Redesigning a nanobody against a CheY-like protein

The target is a CheY-like chemotaxis protein from Parvularcula.

Target sequence: MQALRVTEDASDGAPPLELEGARILLAEDEFLIALGLQMEFEERGALVTVVDSVAAGLELLHQGFDAAVLDVRLADGDVYPLADALRAAGIGFVFHSGHADAGELRERYPGADALSKPVWPTALLKAVVAIGAG

Starting nanobody, numbered sequentially rather than by an antibody scheme: QVQLQESGGGLVQPGGSLRLSCAASGSLSSNNLMGWYRQTPGNQRELVATIINSDTIYYADSLKGRFTISRENAENTVYLQMNSLKPEDTAIYYCKYLAFRRGGPGEEYWGQGTQVTVSS

Folding the sequences together gives this model.
Amino acid sequence: MQALRVTEDASDGAPPLELEGARILLAEDEFLIALGLQMEFEERGALVTVVDSVAAGLELLHQGFDAAVLDVRLADGDVYPLADALRAAGIGFVFHSGHADAGELRERYPGADALSKPVWPTALLKAVVAIGAG
Amino acid sequence: QVQLQESGGGLVQPGGSLRLSCAASGSLSSNNLMGWYRQTPGNQRELVATIINSDTIYYADSLKGRFTISRENAENTVYLQMNSLKPEDTAIYYCKYLAFRRGGPGEEYWGQGTQVTVSS
């Protein structure tokens, strides 16, 4: 296990091992990033659905999700229509973006965390767990 | 529990317009998504437009602003105004209704479809 508890920099406690059965929508069009996040969440019991586009995310909303992780740019444009739909559906989400649009995201989605790439996987996992604890 | 009645399809010449409507009835949710998809033979259904509740709208980028979705709040009826129609818009257009539910899958309903044919 190479995912280290960071005793020096305060990993904020042990990573939760209990994403068991949590249904997570991961909207990310960069394959290796999506794969890495999917593996990290699935190791903690999550059921991860990966989409690379807004259209695909909207198509799958009927499945129901407990949380979503959203890149700001997807294959078919900015994620905002999908984020708006998730908000209307009552599904919590965090942004995971390599583009620092933090001010705009904070203004438009004041209840959602925005974590800039690169980010420690444990920080993103913690944000997702906080949504699912809801 | 939810029934969808679509209308407004038909044959139209290129450059023409049609207005599709979809009326939802039955055990309706106040928190729902309605929308339009289209399908040609041998291909997957393609998202055209959605409206969530009454004010959150999405359009597929390929439509170039030629289509407008709207909704009559009191009647749970959505419309698709289709302008500047092209032969590639020929398809069966399906209405979708999705009732959102906490803690589980939503309830998804589809209409039977209405044919739109744009003569070339």
């Amino acid at each position: 296990m190479q995912a280290l508890r960071v005793t020096e920099d305060a990993s904020d406690g042990a990573p939760p091992l209990e994403l068991e059965g949590a249904r997570i929508l991961l909207a990310e069009d960069e394959f290796l990033i999506a794969l890495g996040l999917q593996m990290e969440f699935e190791e903690r019991g999550a059921l991860v659905t990966v989409v690379d586009s807004v259209a695909a995310g909207l198509e799958l909303l009927h499945q129901g999700f407990d949380a979503a992780v959203l890149d700001v740019r997807l294959a078919d444009g900015d994620v905002y229509p999908l984020a708006d739909a998730l908000r209307a559906a009552g599904i919590g989400f965090v942004f995971h973006s390599g583009h620092a649009d933090a001010g705009e995201l904070r203004e438009r989605y004041p209840g959602a965390d925005a974590l800039s790439k690169p980010v420690w996987p444990t920080a993103l996992l913690k944000a997702v767990v906080a949504i699912g604890a809801g | 529990q939810v029934q969808l009645q679509e209308s407004g399809g038909g044959l139209v010449q290129p450059g023409g317009s049609l207005r599709l409507s979809c009326a939802a009835s039955g055990s309706l949710s106040s928190n729902n998504l309605m929308g339009w998809y289209r399908q040609t033979p041998g291909n997957q259904r393609e998202l055209v437009a959605t409206i969530i509740n009454s004010d959150t709208i999405y359009y597929a980028d390929s439509l170039k602003g030629r289509f407008t979705i709207s909704r009559e709040n009191a009647e749970n009826t959505v419309y698709l105004q289709m302008n500047s129609l092209k032969p590639e818009d020929t398809a069966i257009y399906y209405c979708k209704y999705l009732a959102f539910r906490r803690g589980g899958p939503g309830e998804e309903y589809w209409g039977q479809g209405t044919q739109v044919t744009v003569s070339s």

All structures and binding outcomes here are computational predictions, and none has been measured.

The first step makes Y58H/G104R/E108P in the nanobody, and the modelled interface deteriorates sharply. In the parent sequence, Tyr58 of CDR2 lies against the target's Val54, Leu58 and Pro81. In CDR3, Glu108 rests on target His62, while Gly104 only grazes the surface. The variant has no reliable placement. Histidine offers less hydrophobic surface and proline restricts the backbone, but their effects cannot be separated here.

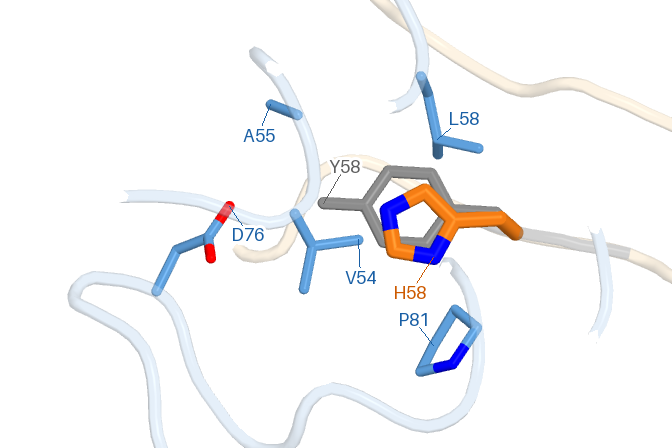
Y58H is overlaid on the parent pose near Val54, Leu58 and Pro81, with the old side chain gray, the new one orange and target residues blue. Each close-up shows one of several predicted models, with close polar atoms joined by dashes; some don't hold up in repeat predictions, and the text doesn't count them.

Next comes I52F, and the modelled interaction gets much weaker. The binder's Ile52, in CDR2, sits against Ala85 on a target helix, and with phenylalanine no dependable pose emerges. Both side chains are hydrophobic, so shape is the likely problem: an alanine lets its partner approach the helix closely, which may leave no room for a ring.

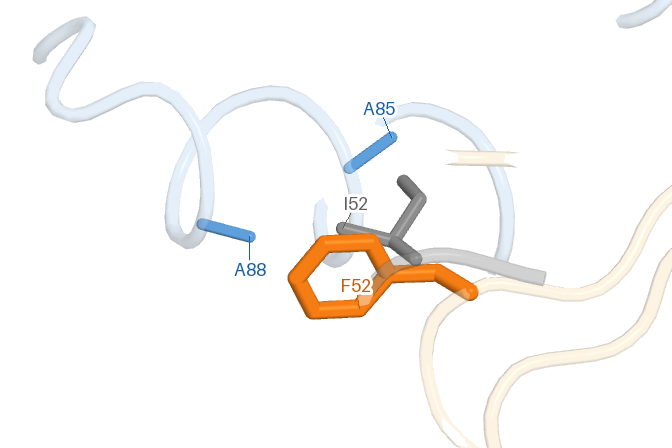
I52F is shown beside target Ala85 and Ala88.

With L33Y/P105I, the modelled interface deteriorates greatly. The binder's Leu33, in CDR1, has no consistent target contact, whereas Pro105 in CDR3 leans on target Gln63. The variant cannot be placed with confidence. Losing proline may loosen the loop, or tyrosine may crowd its neighbours.

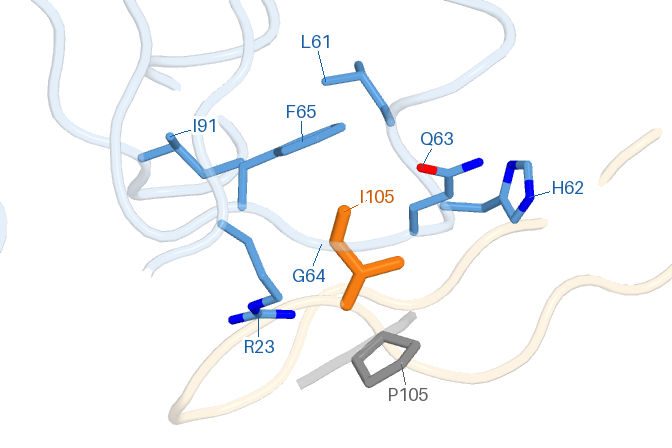
P105I is overlaid on the parent pose near target His62, Gln63 and Gly64.

The CDR2 pair T56S/I57T improves the modelled interface and becomes the parent sequence. Binder Thr56 simply packs against target Asp84, whereas Ser56 also forms a hydrogen bond to it. Position 57 goes from no regular contact to brushing target Pro81. Without threonine's methyl group, the hydroxyl may turn more freely toward the aspartate, though neither mutation is tested alone.

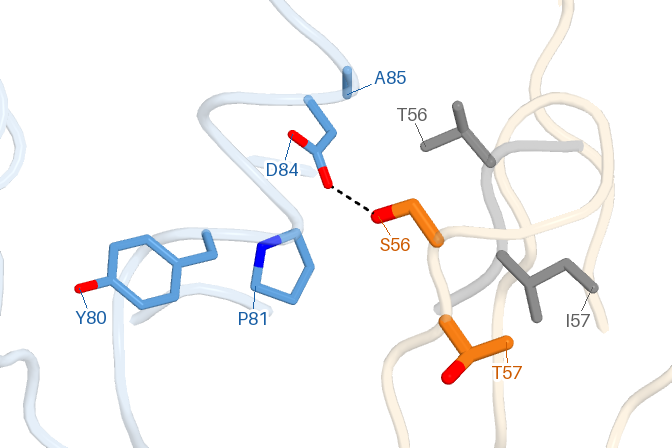
T56S/I57T is shown with target Tyr80, Pro81, Asp84 and Ala85.

After I52D/R101G, the modelled interaction is far weaker, and no convincing pose remains. Aspartate replaces the binder's hydrophobic contact with target Ala85 and brings negative charge near target Asp84, both plausibly costly. The binder's Arg101 hardly reaches target Ala89, but glycine there could make CDR3 more mobile.

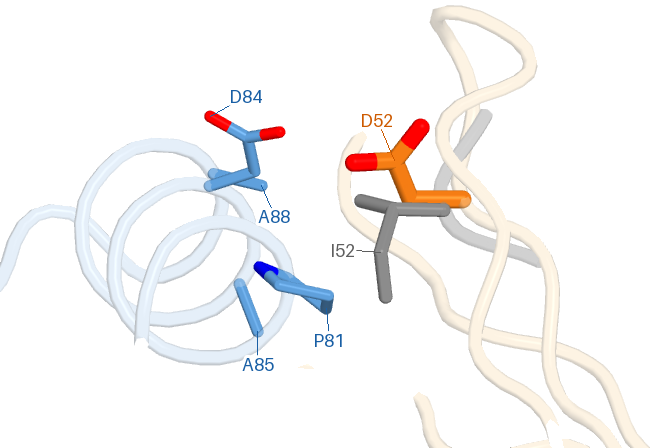
I52D is overlaid on the parent pose near target Asp84, Ala85 and Ala88.

N31Y/I52G causes a large deterioration of the modelled interface. In the parent, Asn31 of CDR1 meets target Ala88 and Ile52 covers target Ala85, but the variant's position is uncertain. Tyrosine adds bulk while glycine removes a side chain entirely. Together with the earlier variants, this suggests that position 52 needs a medium aliphatic residue, although only I52F isolates it.

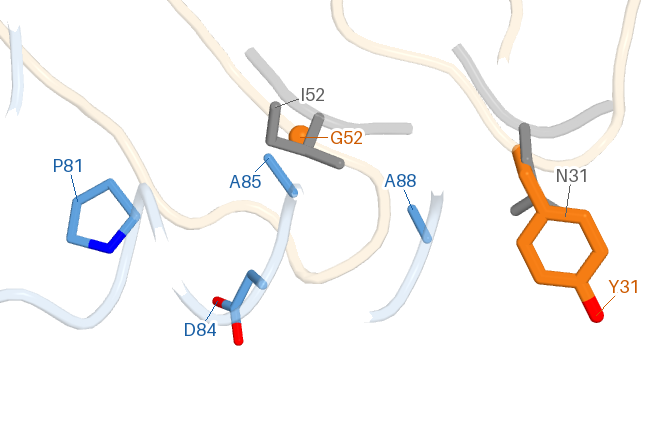
N31Y/I52G is shown near target Asp84, Ala85 and Ala88.

The step L33G/L98I also makes the modelled interaction much weaker, leaving no trustworthy pose. The binder's Leu98, in CDR3, normally fits against target Leu61 and His62, and Leu33 now just skims target Leu58. Isoleucine branches closer to the backbone than leucine and may fit poorly, while glycine at 33 could remove support for the loops.

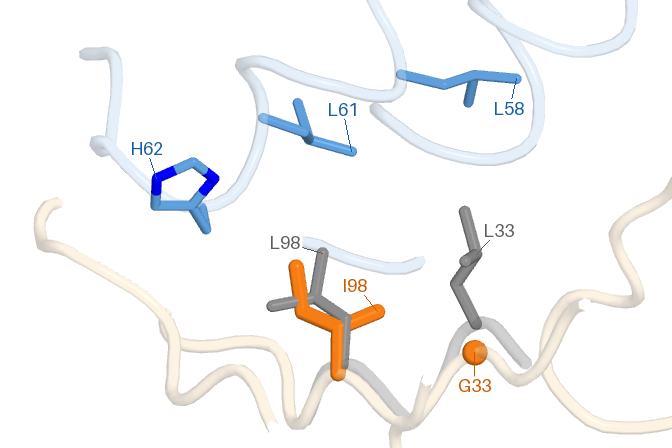
L33G/L98I is shown with target Leu58, Leu61 and His62.

On its own, P105W weakens the modelled interaction. Tryptophan still packs against target Gln63, as the binder's proline does, so the contacts do not explain the loss. Proline's value may lie in shaping the CDR3 backbone, which would also fit the earlier result with isoleucine.

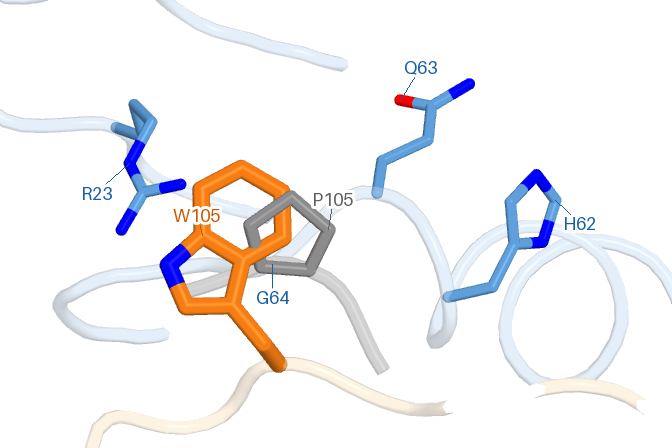
P105W is shown near target Arg23, His62, Gln63 and Gly64.

Under N31F/Y58M/F100D, the modelled interface deteriorates severely and no clear pose is found. The parent's Tyr58 spreads over target Val54, Ala55, Leu58 and Pro81 and hydrogen-bonds to Asp76, and methionine has neither its ring nor its hydroxyl. The binder's Phe100 covers target Ala85, Ala88 and Ala89, a nonpolar surface ill suited to aspartate. Phe31 also adds bulk beside target Ala88, so any of these mutations could contribute.

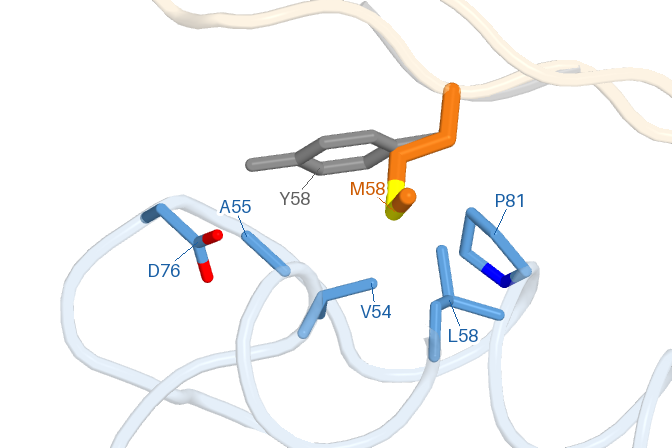
Y58M is overlaid on the parent pose near target Val54, Leu58, Asp76 and Pro81.

S56P/F100T/G106D leaves the modelled interaction far weaker. Proline removes the binder hydroxyl that bonds to target Asp84, and threonine offers the target's alanines a smaller, more polar partner. Gly106 in CDR3 makes a backbone-to-backbone hydrogen bond with target His62, a close approach that aspartate might disturb. Without a credible pose for the variant, these remain possibilities.

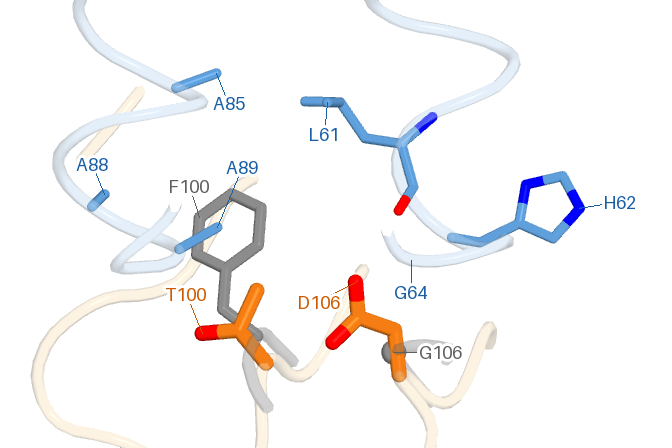
F100T and G106D are overlaid on the parent pose near target His62, Ala85, Ala88 and Ala89.

With T57A, the modelled interface is essentially unchanged, and the parent sequence is kept. Alanine brushes target Pro81 just as threonine does, and binder Ile52 picks up a contact with target Ala88. The threonine therefore seems dispensable, which points toward Ser56 as the useful part of the earlier pair.

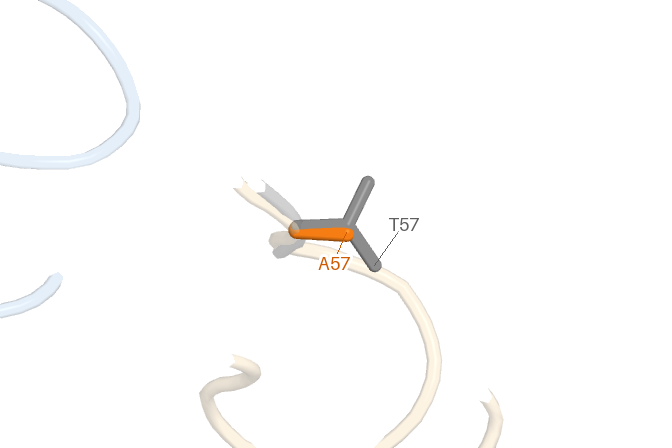
T57A is shown with no target residue close enough to be drawn.

F100L makes the modelled interaction stronger and is carried forward. The binder's Leu100 retains target Ala88 and Ala89 but gives up Ala85. Nearby, binder Arg102 gains a backbone-to-backbone hydrogen bond with target Ala89 and packs against Gly90. A smaller side chain that is still hydrophobic probably lets CDR3 settle closer to the end of this helix, so the benefit appears at a neighbouring residue.

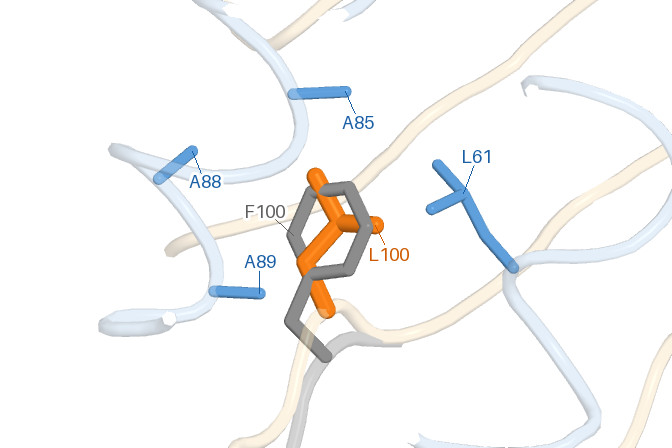
F100L is shown with target Leu61, Ala85, Ala88 and Ala89.

G106L leaves the modelled interaction about as strong as before and is not adopted. The pose, however, is different. In place of glycine's backbone bond to target His62, the binder's Leu106 lies against target Ile33, Leu37, Val119 and Pro121, with a backbone bond to Val119. Since this is another surface, the result does not show that leucine fits the original site.

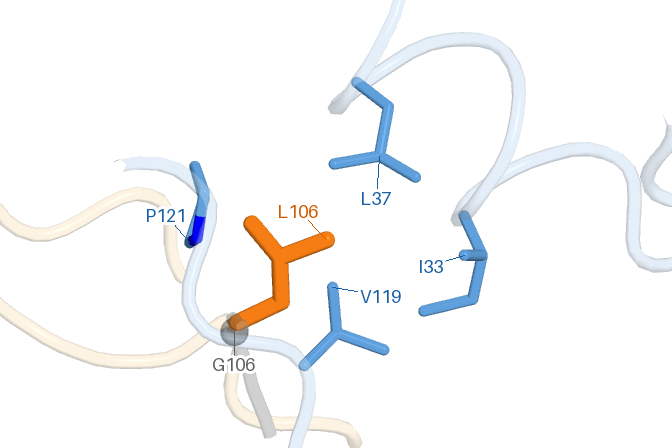
G106L is shown with target Ile33, Leu37, Val119 and Pro121, the old binder overlaid on the new pose.

The modelled interface deteriorates with L100P/R101K/R102G in CDR3. Pro100 touches target Leu61 and Ala89 but loses Ala88, and Lys101 stays peripheral, like the arginine before it. Gly102 keeps the backbone bond to target Ala89 but no longer packs against Gly90. Binder Leu33 gains a contact with target Ala85, which apparently does not make up for the changes in the loop.

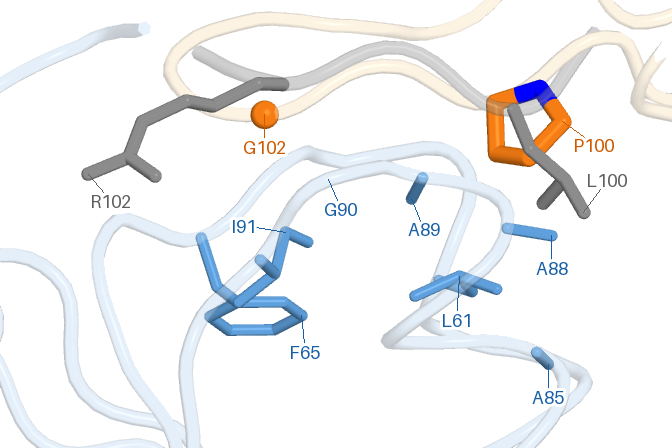
L100P and R102G are shown near target Leu61, Ala88, Ala89 and Gly90.

For L100Q/G106D, the modelled interaction gets very much weaker, with no secure placement. Glutamine brings a polar amide to the target's Ala88 and Ala89, and aspartate again replaces the binder glycine beside target His62. The pattern fits a preference for hydrophobic residues at 100, but Asp106 could also account for this result.

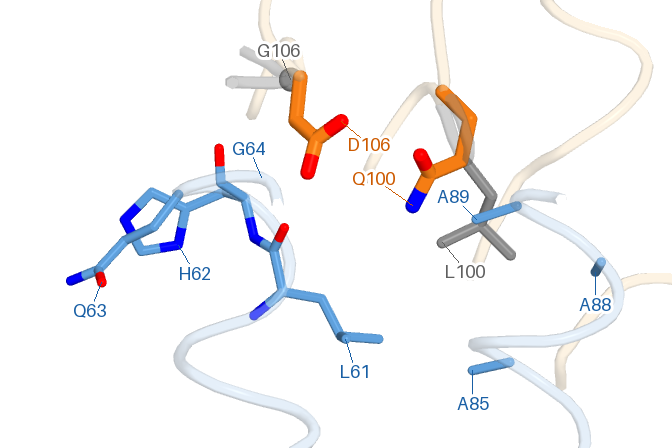
L100Q/G106D is overlaid on the parent pose near target His62, Ala88 and Ala89.

N31I/N53S weakens the modelled interaction. The binder's Ile31 still meets target Ala88, while Ser53 in CDR2 loses asparagine's faint touch on that residue. The clearer losses are in CDR3, where Leu100 leaves target Ala88 and Arg102 loses its backbone bond to target Ala89. The branched isoleucine may displace that loop, though the pair does not isolate it.

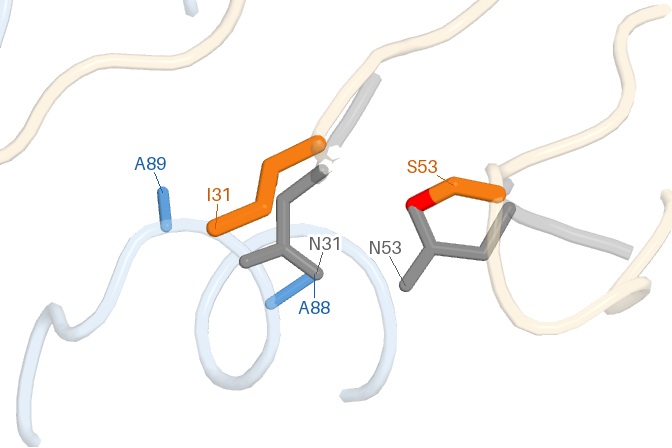
N31I/N53S is shown with target Ala88 and Ala89.

With N53S/D55G/G104R, the modelled interface improves, and this variant becomes the parent sequence. The binder's Ser53 and Gly55 make no lasting target contact, and Arg104 only skirts target Arg23 and Gly64, as glycine does. The gains lie elsewhere: binder Ile52 reaches target Asp84, and Arg102 reaches target Ile91. The loops may be seated differently, but no single mutation can be credited. N53S and G104R both occur in earlier, poorer variants, so a poor combination does not rule out each of its parts.

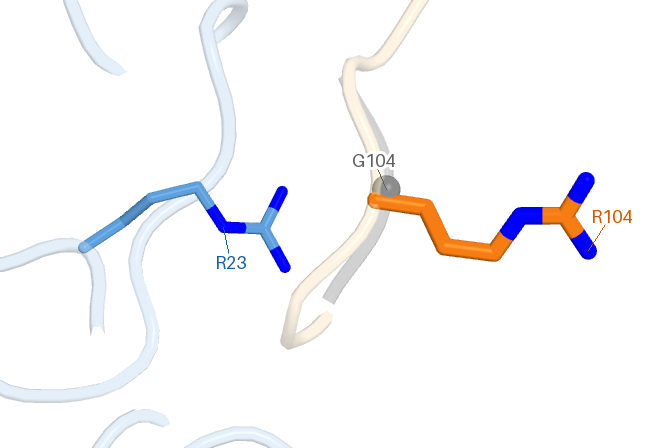
G104R is shown beside target Arg23.

The best design overall carries N53S/D55G/T56S/I57T/F100L/G104R. Its modelled interaction is far stronger than that of the starting nanobody, and its pose is predicted with confidence.

Final sequence: QVQLQESGGGLVQPGGSLRLSCAASGSLSSNNLMGWYRQTPGNQRELVATIISSGSTYYADSLKGRFTISRENAENTVYLQMNSLKPEDTAIYYCKYLALRRGRPGEEYWGQGTQVTVSS

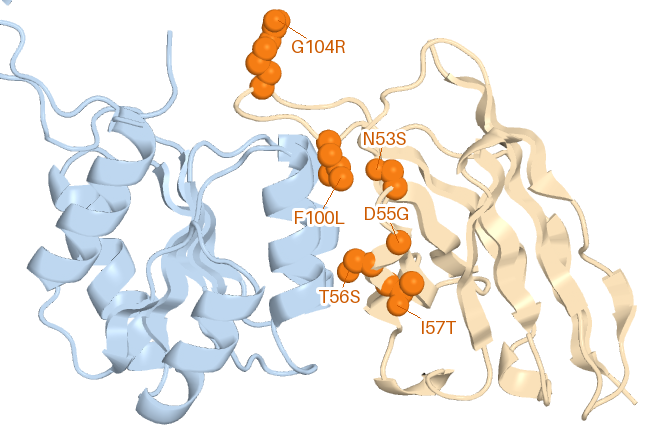
The final complex shows the target in pale blue, the binder in pale orange and the side chains that differ from the start as orange spheres.

For this target, the predictions favor moderately sized hydrophobic side chains against the alanine-rich helix: binder Ile52 on target Ala85, and Leu100 on Ala88 and Ala89, with Asn31 retained alongside. They favor a small hydroxyl at 56 for target Asp84, and tyrosine at 58 to cover the patch around target Val54, Leu58 and Pro81 while bonding to Asp76. Binder Leu98 supplies nonpolar packing against target Leu61 and His62. Framework residues Tyr37 and Leu47, never varied, rest on target Glu59 and Ala55.

The predictions also favor preserving the shape of CDR3. Its backbone at Arg102, Gly103 and Gly106 hydrogen-bonds to the backbone of target Ala89, Phe65 and His62, respectively, while Pro105 and Glu108 lie against target Gln63 and His62. The clearest things to avoid are phenylalanine at 52 and tryptophan at 105. Combined mutations also caution against polar residues at 100, aspartate or glycine at 52, aspartate at 106, bulky hydrophobic residues at 31 and replacing Tyr58.